Biochemist: The target is a YdhG-like domain-containing protein: MGTAVITYLSTIDGADRAALERVYKIAREIVPEAQEGTSYGMAALIYRGKGLIATVRAKKFLALYPYSGAVVAANLNVLANFETTTGSIHYSAEHQLPDIALQSIVTARRAEIDAKTR

The starting nanobody, numbered sequentially along its chain, is: EVQLVESGGGVVQPGGSLRLSCAASGFTLDEYIMYWYRQAAGIERELIASIGIVGFTDYVDSVKGRFTISRDNSENTMYLQMNSLRAEDTGLYYCAKIDEEAGFDEDNLEEHLYWGQGTLVTVSS

A model of the two together, with the target as the first chain:
């Protein structure tokens, strides 16, 4: 279903929308074959049938979900200035993840999917 | 306090239908991703359906076309309409709410959910 992300983003405006769009733009640059879809009820980029990443507005923050606690744990060094949980990274329009952090997270998740999909 | 109370379970013959309800309190249901799980005796809980904030739904293949997840935001209640029930659908059915602050780990998703107590569905001739 090739429009889930753009449909979700249409419900958000302003700086939050721009921040979320930036994450998806960078993710597509790294994994250009990823397609829009849903994963676990959430609009996401889908790679080889699995959720690559999703990023959404929550009540208190913007959240990046790589669908993997291992990916978050492996990238804590580039996330030092951001609050993380087992499976999420919290950011805001005013304090966004740097390009290098996003690239590292997306690359790690792609590699995880490739390893599981052999 | 987050509370989820399932109801609507019962005994039904194969091919029959049931509608499960999940009444939520302590939060606004349509602000969170919500799930239905089931658990057959002696087996781990299985995610079977999900509904997202804007209403996107996903289903496990074994229930696609037979089960429909939905919600009524005015009643703060989620539903699972189950049609064409089979013996393998027998089990305890739970609704669940994502803990957005705990995050999303697909290998351990269950550790990040708030759970109801479950409602029993028995499909038996």
């Amino acid at each position: 279903m090739g429009t889930a992300v753009i449909t979700y983003l249409s419900t958000i405006d302003g700086a939050d929308r721009a921040a979320l769009e930036r994450v998806y733009k960078i993710a597509r640059e790294i994994v250009p074959e990823a397609q829009e879809g849903t994963s676990y009820g959430m609009a996401a980029l889908i790679y080889r049938g699995k959720g690559l990443i999703a990023t959404v507005r929550a009540k208190k923050f913007l959240a990046l979900y790589p669908y993997s606690g291992a990916v978050v744990a492996a990238n804590l060094n580039v996330l030092a200035n951001f609050e993380t949980t087992t499976g999420s990274i919290h950011y805001s329009a005013e304090h966004q993840l740097p390009d290098i952090a996003l690239q590292s997270i997306v690359t790690a998740r792609r590699a995880e999917i490739d390893a599981k999909t052999r | 306090e987050v509370q989820l109370v399932e109801s609507g379970g019962g005994v039904v013959q194969p091919g029959g239908s049931l509608r499960l309800s999940c009444a939520a309190s302590g939060f606004t249901l349509d602000e969170y991703i919500m799930y239905w799980y089931r658990q057959a005796a002696g087996i781990e809980r299985e995610l079977i359906a999900s509904i997202g904030i804007v209403g996107f739904t996903d289903y496990v293949d074994s229930v696609k076309g037979r089960f429909t997840i939905s919600r009524d935001n005015s009643e703060n209640t989620m539903y699972l309409q189950m049609n064409s029930l089979r013996a393998e659908d027998t089990g305890l059915y739970y609704c669940a709410k994502i803990d957005e602050e705990a995050g999303f780990d697909e290998d351990n998703l269950e550790e990040h959910l708030y759970w109801g107590q479950g409602t029993l569905v028995t499909v038996s001739s």

Structural biologist: Every structure and outcome here reflects how a prediction model sees the interface, and none is a laboratory measurement.

Biochemist: What does A102L do in the nanobody's CDR3?

Structural biologist: Predicted binding is essentially unchanged. Leucine keeps alanine's backbone hydrogen bond to target T85 and adds one to G87. Elsewhere, binder F56 gains contact with target A43, while binder D105 loses contact with target T86. The starting nanobody remains the parent sequence.

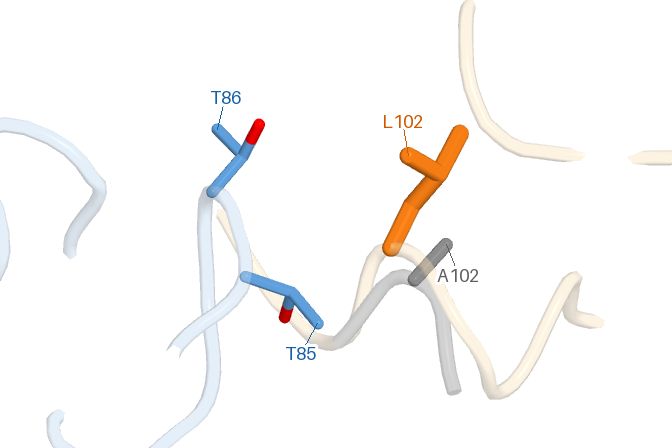
A102L beside target T85 and T86, with the old side chain gray, the new one orange and target residues blue. Each close-up shows one of several predicted models, with close polar atoms joined by dashes; a bond that most other predictions lack is treated as absent in the text.

Biochemist: How about S50E/F104D/D107Y?

Structural biologist: That greatly reduces predicted binding. In the parent sequence, S50 hydrogen-bonds to the target's G41 backbone, F104 sits among target Y40, M42, Y65 and Y67, and D107 forms a salt bridge with target K116. This design cannot be placed reliably, so its contacts are unknown. Putting a charge into that hydrophobic patch is plausibly costly, but any of the replacements could contribute.

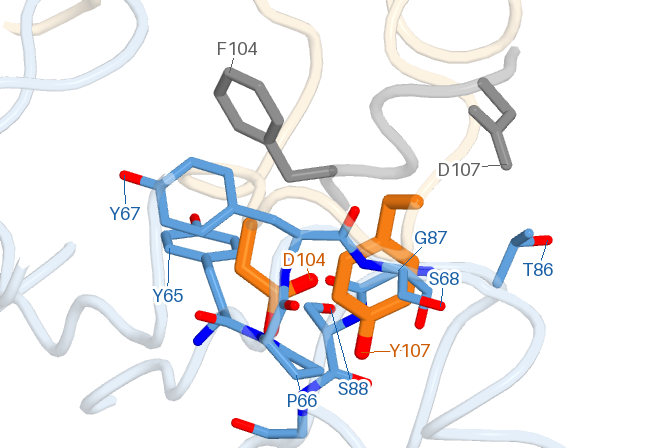
F104D and D107Y, laid onto the parent's pose, near target Y65 to S68 and T86 to I89.

Biochemist: And D58Y/F104W?

Structural biologist: Predicted binding again falls sharply, with no trustworthy model of the complex. Binder D58, in CDR2, normally hydrogen-bonds to target T38 and the G41 backbone. Tyrosine may be too bulky for that polar site, and tryptophan may crowd the patch that holds F104.

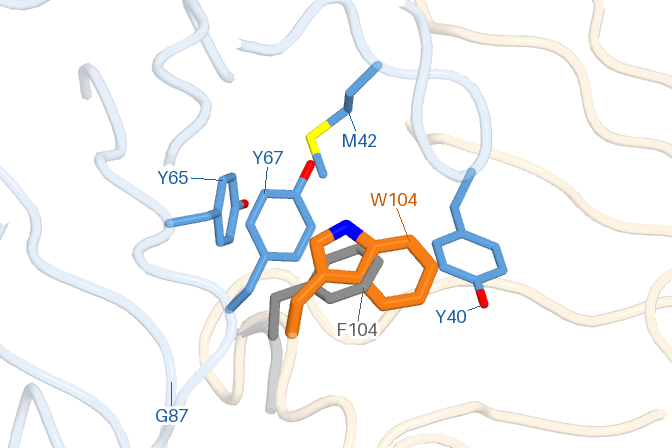
F104W with target Y40, M42, Y65, Y67 and G87.

Biochemist: What happens with D58L/E101V?

Structural biologist: Predicted binding is reduced, and the binder's placement is uncertain. E101 in CDR3 only grazes target T85, S88 and H90 in the parent. Leucine cannot make D58's side-chain hydrogen bonds, so that replacement seems the likelier cause, though it isn't isolated.

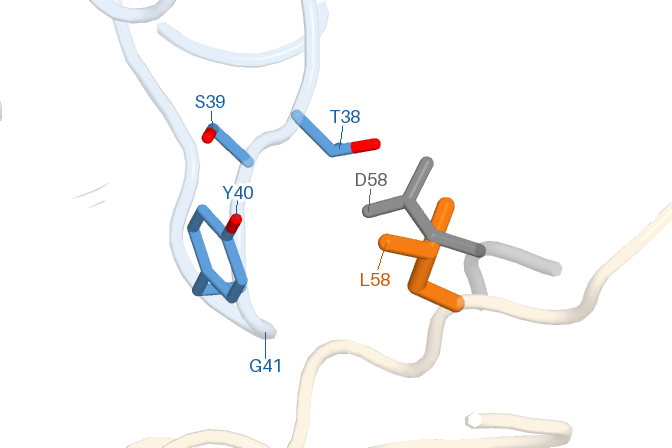
D58L with target T38, S39, Y40 and G41.

Biochemist: What about F104L alone?

Structural biologist: Predicted binding stays about the same. Leucine loses contact with target M42 but still rests against Y40, Y65 and Y67 and keeps the backbone bond to G87. These target tyrosines apparently accept an aliphatic partner as readily as a phenyl ring.

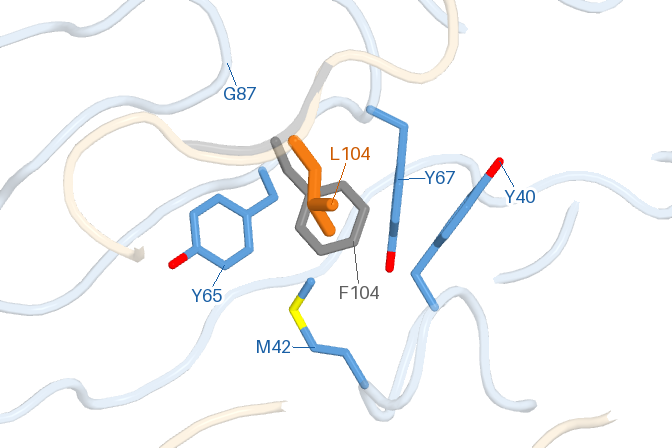
F104L with target Y40, M42, Y65, Y67 and G87.

Biochemist: How does V54Y/D58F/D105E fare?

Structural biologist: Predicted binding is much reduced. In the parent, V54 touches target Y8, and D105 lies against target G69 and T86, bonding to the G69 backbone. No dependable arrangement emerges for the larger side chains. Losing D58's hydrogen bonds is again a possible cause, confounded by the other replacements.

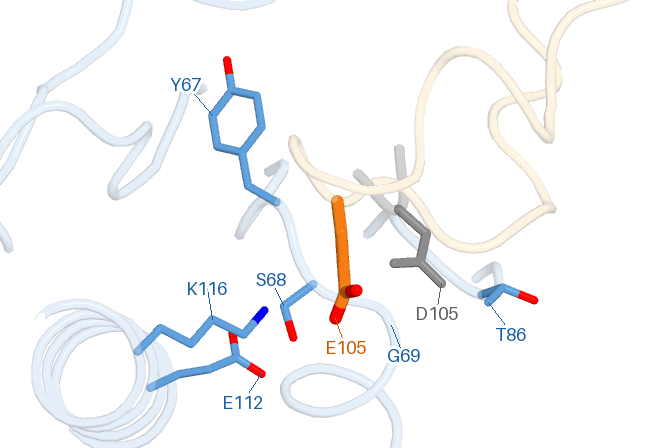
D105E with target Y67, S68, G69, T86, E112 and K116.

Biochemist: And E31D/E100R/G103T?

Structural biologist: This design reduces predicted binding. D31 preserves the salt bridge to target K59, while R100 finds no stable partner where glutamate had only glancing contacts. T103 now presses on target T86, and the backbone bonds from binder A102 and F104 to target T85 and G87 disappear. The loop may need glycine's flexibility, although the charge reversal at 100 could also matter.

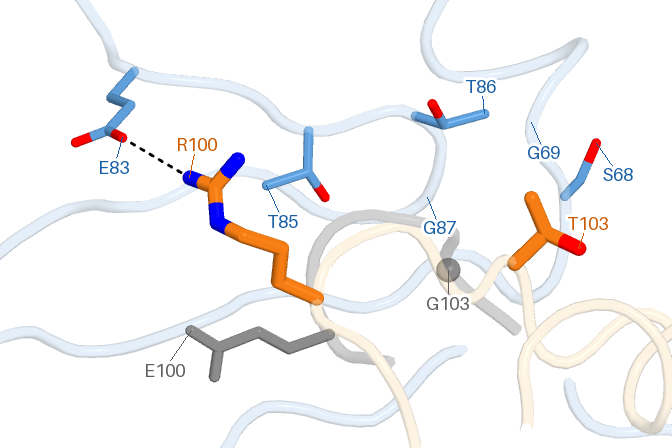
G103T and E100R, with the old binder laid onto the new pose, near target S68, G69, E83 and T85 to G87.

Biochemist: What does Y35S do in CDR1?

Structural biologist: It leaves predicted binding roughly unchanged. Serine gives up tyrosine's packing and hydrogen bond with target Y40, and binder S50 loses its bond to target G41. New backbone bonds from binder E100 and E101 to target Y65 and S88 may compensate.

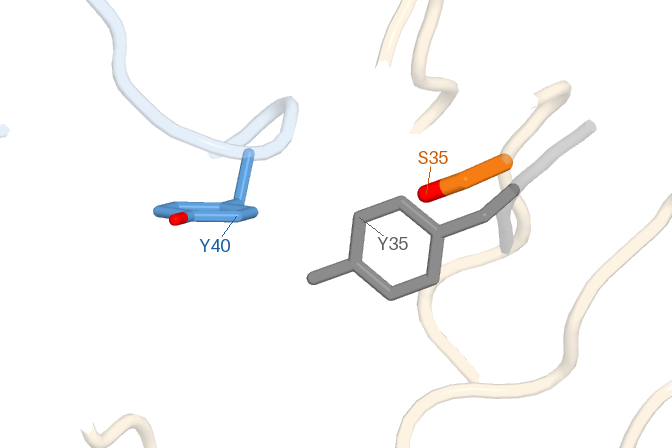
Y35S beside target Y40.

Biochemist: And D105H?

Structural biologist: There is no appreciable change in predicted binding. Histidine loses the hydrogen bond to target G69 but still touches G69 and T86, and now G87. The same new backbone bonds from binder E100 and E101 appear. A negative charge at 105 seems dispensable.

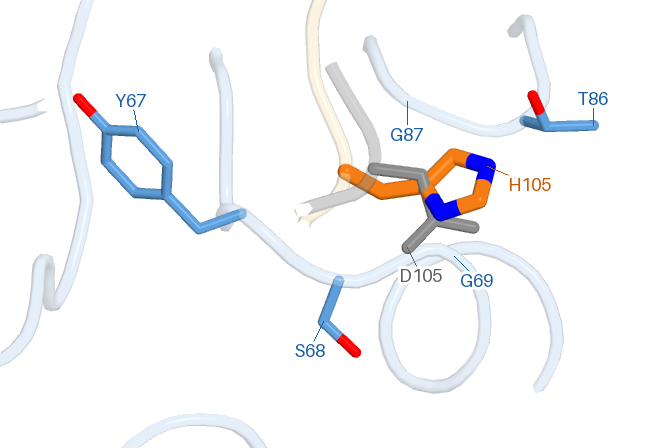
D105H with target Y67, S68, G69, T86 and G87.

Biochemist: What comes of I33L/F104L?

Structural biologist: Predicted binding improves, and this becomes the parent sequence. L33 in CDR1 contacts target M42, as isoleucine does, while L104 keeps the target tyrosines and releases M42. Binder D58 gains a bond to the target's S39 backbone, and binder S50 loses its bond to target G41. Since F104L alone is neutral, L33 probably helps, by itself or together with L104.

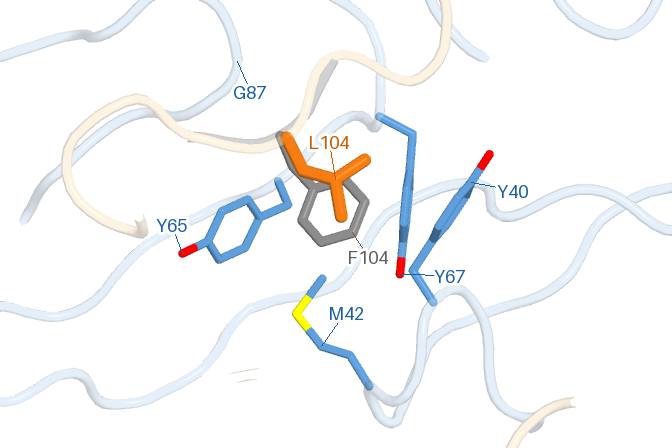
F104L among target Y40, M42, Y65, Y67 and G87.

Biochemist: On that parent, what about E101V/A102V?

Structural biologist: Predicted binding goes down. Position 101 still only brushes the target. V102 keeps the backbone bond to target G87 and adds packing and a backbone bond with T86, while binder E106 gains a salt bridge to target K50. These contacts don't explain the decline.

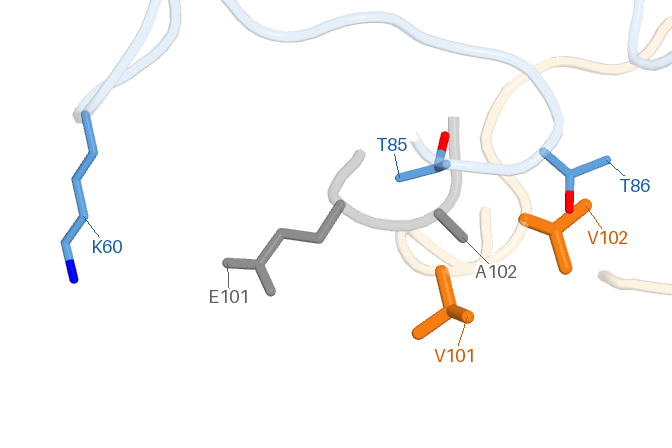
A102V and E101V with target K60, T85 and T86.

Biochemist: And V54F/E100L?

Structural biologist: The reduction in predicted binding is large. F54 keeps valine's contact with target Y8 and also reaches T11, while L100 skims the target where glutamate had no lasting contact. Binder S50 and D58, however, lose contacts along target T38 to Y40. The larger ring may shift CDR2 on that segment, though L100 could share the responsibility.

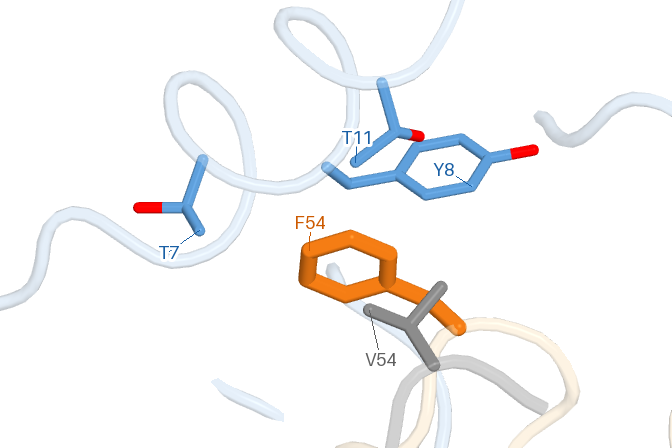
V54F with target T7, Y8 and T11.

Biochemist: How does I98L/A102L turn out?

Structural biologist: It improves predicted binding, so both replacements join the parent sequence. Neither residue at 98 holds a target contact. L102 extends its backbone bonding from target G87 to T85 and T86, binder D105 meets target S68, and binder E106 pairs with target K50. A102L is neutral in the starting nanobody, so the gain may depend on L98 shaping the loop or on the earlier replacements.

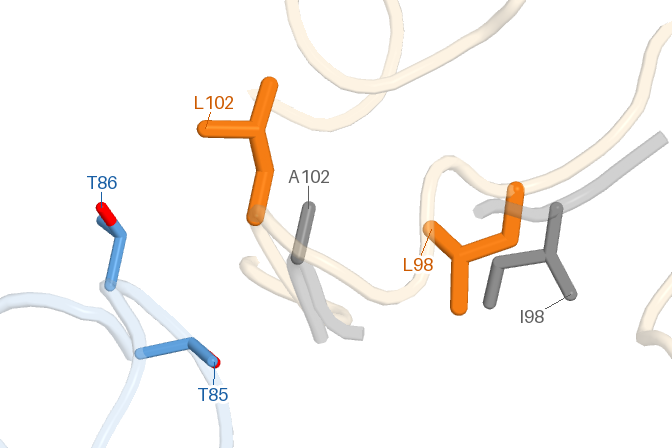
A102L and I98L with target T85 and T86.

Biochemist: What does E100P do?

Structural biologist: Predicted binding is improved, and P100 is carried forward. Glutamate only grazes the target, whereas the proline's backbone hydrogen-bonds to target Y65. Neighbouring E101 gains contacts with target F61, T85 and S88, although binder L104 loses its packing against target Y65. Proline restricts the backbone, which may favor a loop shape that suits this surface.

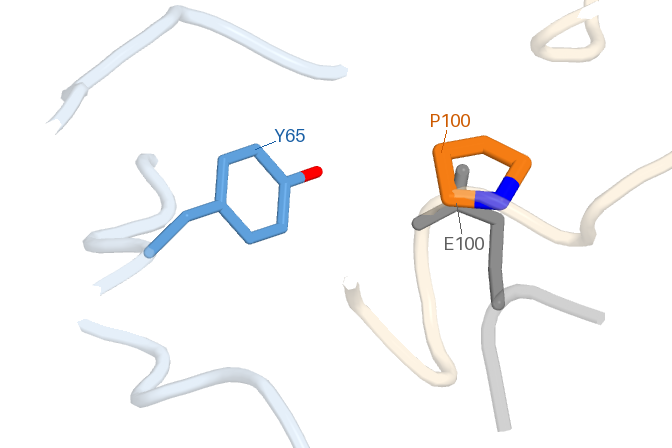
E100P beside target Y65.

Biochemist: And G103S/L109V?

Structural biologist: Predicted binding drops steeply. V109 still touches target Y40, and serine leans on target T86 where glycine made only light contacts nearby. Despite some gains elsewhere, binder L33, S50 and D58 lose packing with target M42, Y40 and S39, respectively. As with threonine, a side chain at 103 may shift the binder, but shortening 109 could contribute too.

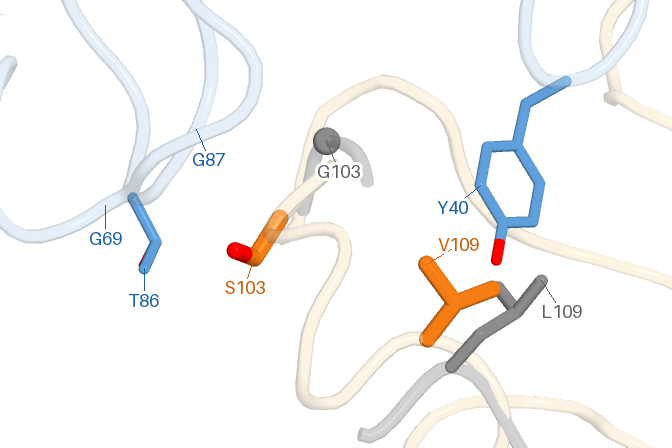
G103S and L109V, with the old binder laid onto the new pose, near target Y40, G69, T86 and G87.

Biochemist: What about D30S/V54G/D99N?

Structural biologist: That improves predicted binding and becomes the parent sequence. Positions 30 and 99 have no persistent target contact before or after. G54 largely gives up target Y8, but neighbouring I53 now nestles against target Y8 and V56. Glycine may let CDR2 settle differently, or removing the negative charges may help. Binder P100's bond to target Y65 disappears, so it seems inessential.

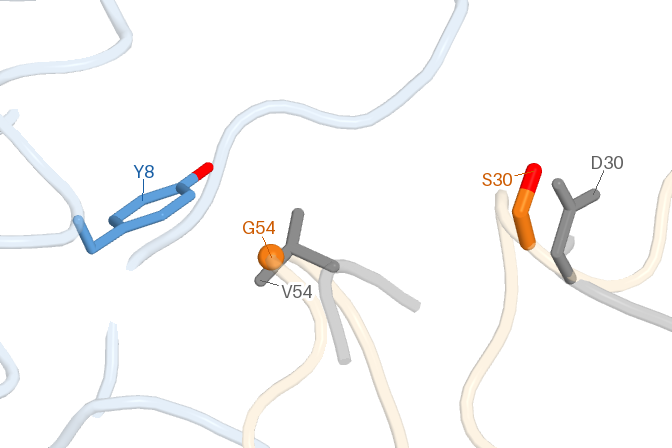
V54G and D30S with target Y8.

Biochemist: What if L33I restores the original isoleucine?

Structural biologist: Predicted binding is reduced, so L33 stays. Both isomers touch target M42, but with isoleucine, binder Y35 loses its bond to the target's Y40 backbone and binder D58 its packing against target S39. This isolates a preference for leucine, perhaps because branching farther from the backbone fits better.

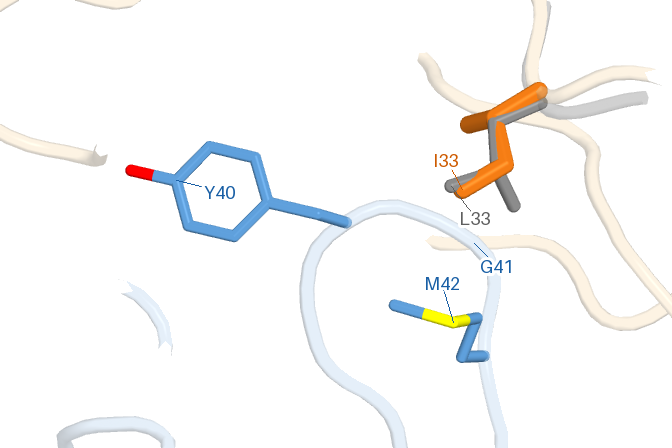
L33I with target Y40, G41 and M42.

Biochemist: Which design is best overall?

Structural biologist: The one carrying D30S/I33L/V54G/I98L/D99N/E100P/A102L/F104L, whose predicted binding is greatly improved over the start: EVQLVESGGGVVQPGGSLRLSCAASGFTLSEYLMYWYRQAAGIERELIASIGIGGFTDYVDSVKGRFTISRDNSENTMYLQMNSLRAEDTGLYYCAKLNPELGLDEDNLEEHLYWGQGTLVTVSS

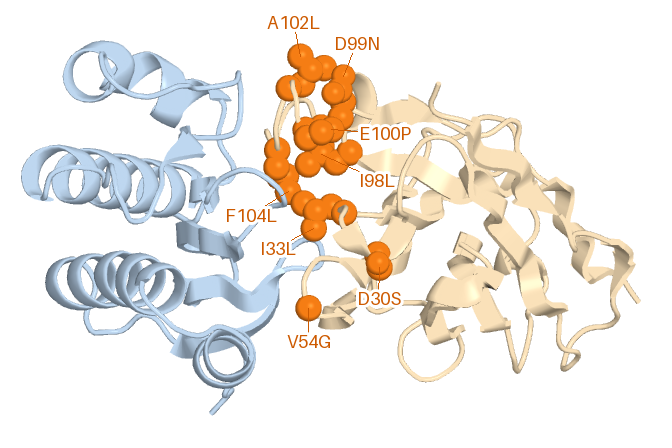
The final complex, with the target pale blue, the binder pale orange and side chains that differ from the start as orange spheres.

Biochemist: So what does this target want from a binder?

Structural biologist: The predictions favor hydrophobic side chains around target Y40, M42, Y65 and Y67: leucine at binder 33, leucine or phenylalanine at 104, and L47 and L109 against Y40. In CDR2, they favor D58 hydrogen-bonding along target T38 to G41, with I53 and F56 covering target Y8 and a small residue at 54.

In CDR3, the backbone at 102 and 104 pairs with the target's T85 to G87 loop, and proline at 100 helps. Acidic E106 meets target K50 and R109, and D107 meets K116, though neither is varied alone. Binder positions 35 and 105 tolerate serine and histidine, respectively.

The predictions disfavor designs that swap D58 for a hydrophobic or aromatic residue, add a side chain at 103, put an aromatic ring at 54, place aspartate or tryptophan at 104, or pair valines at 101 and 102. Those warnings all come from combined replacements, so each is tentative. Extra local contacts seem to be worth little if they loosen the modelled hold on target T38 to M42.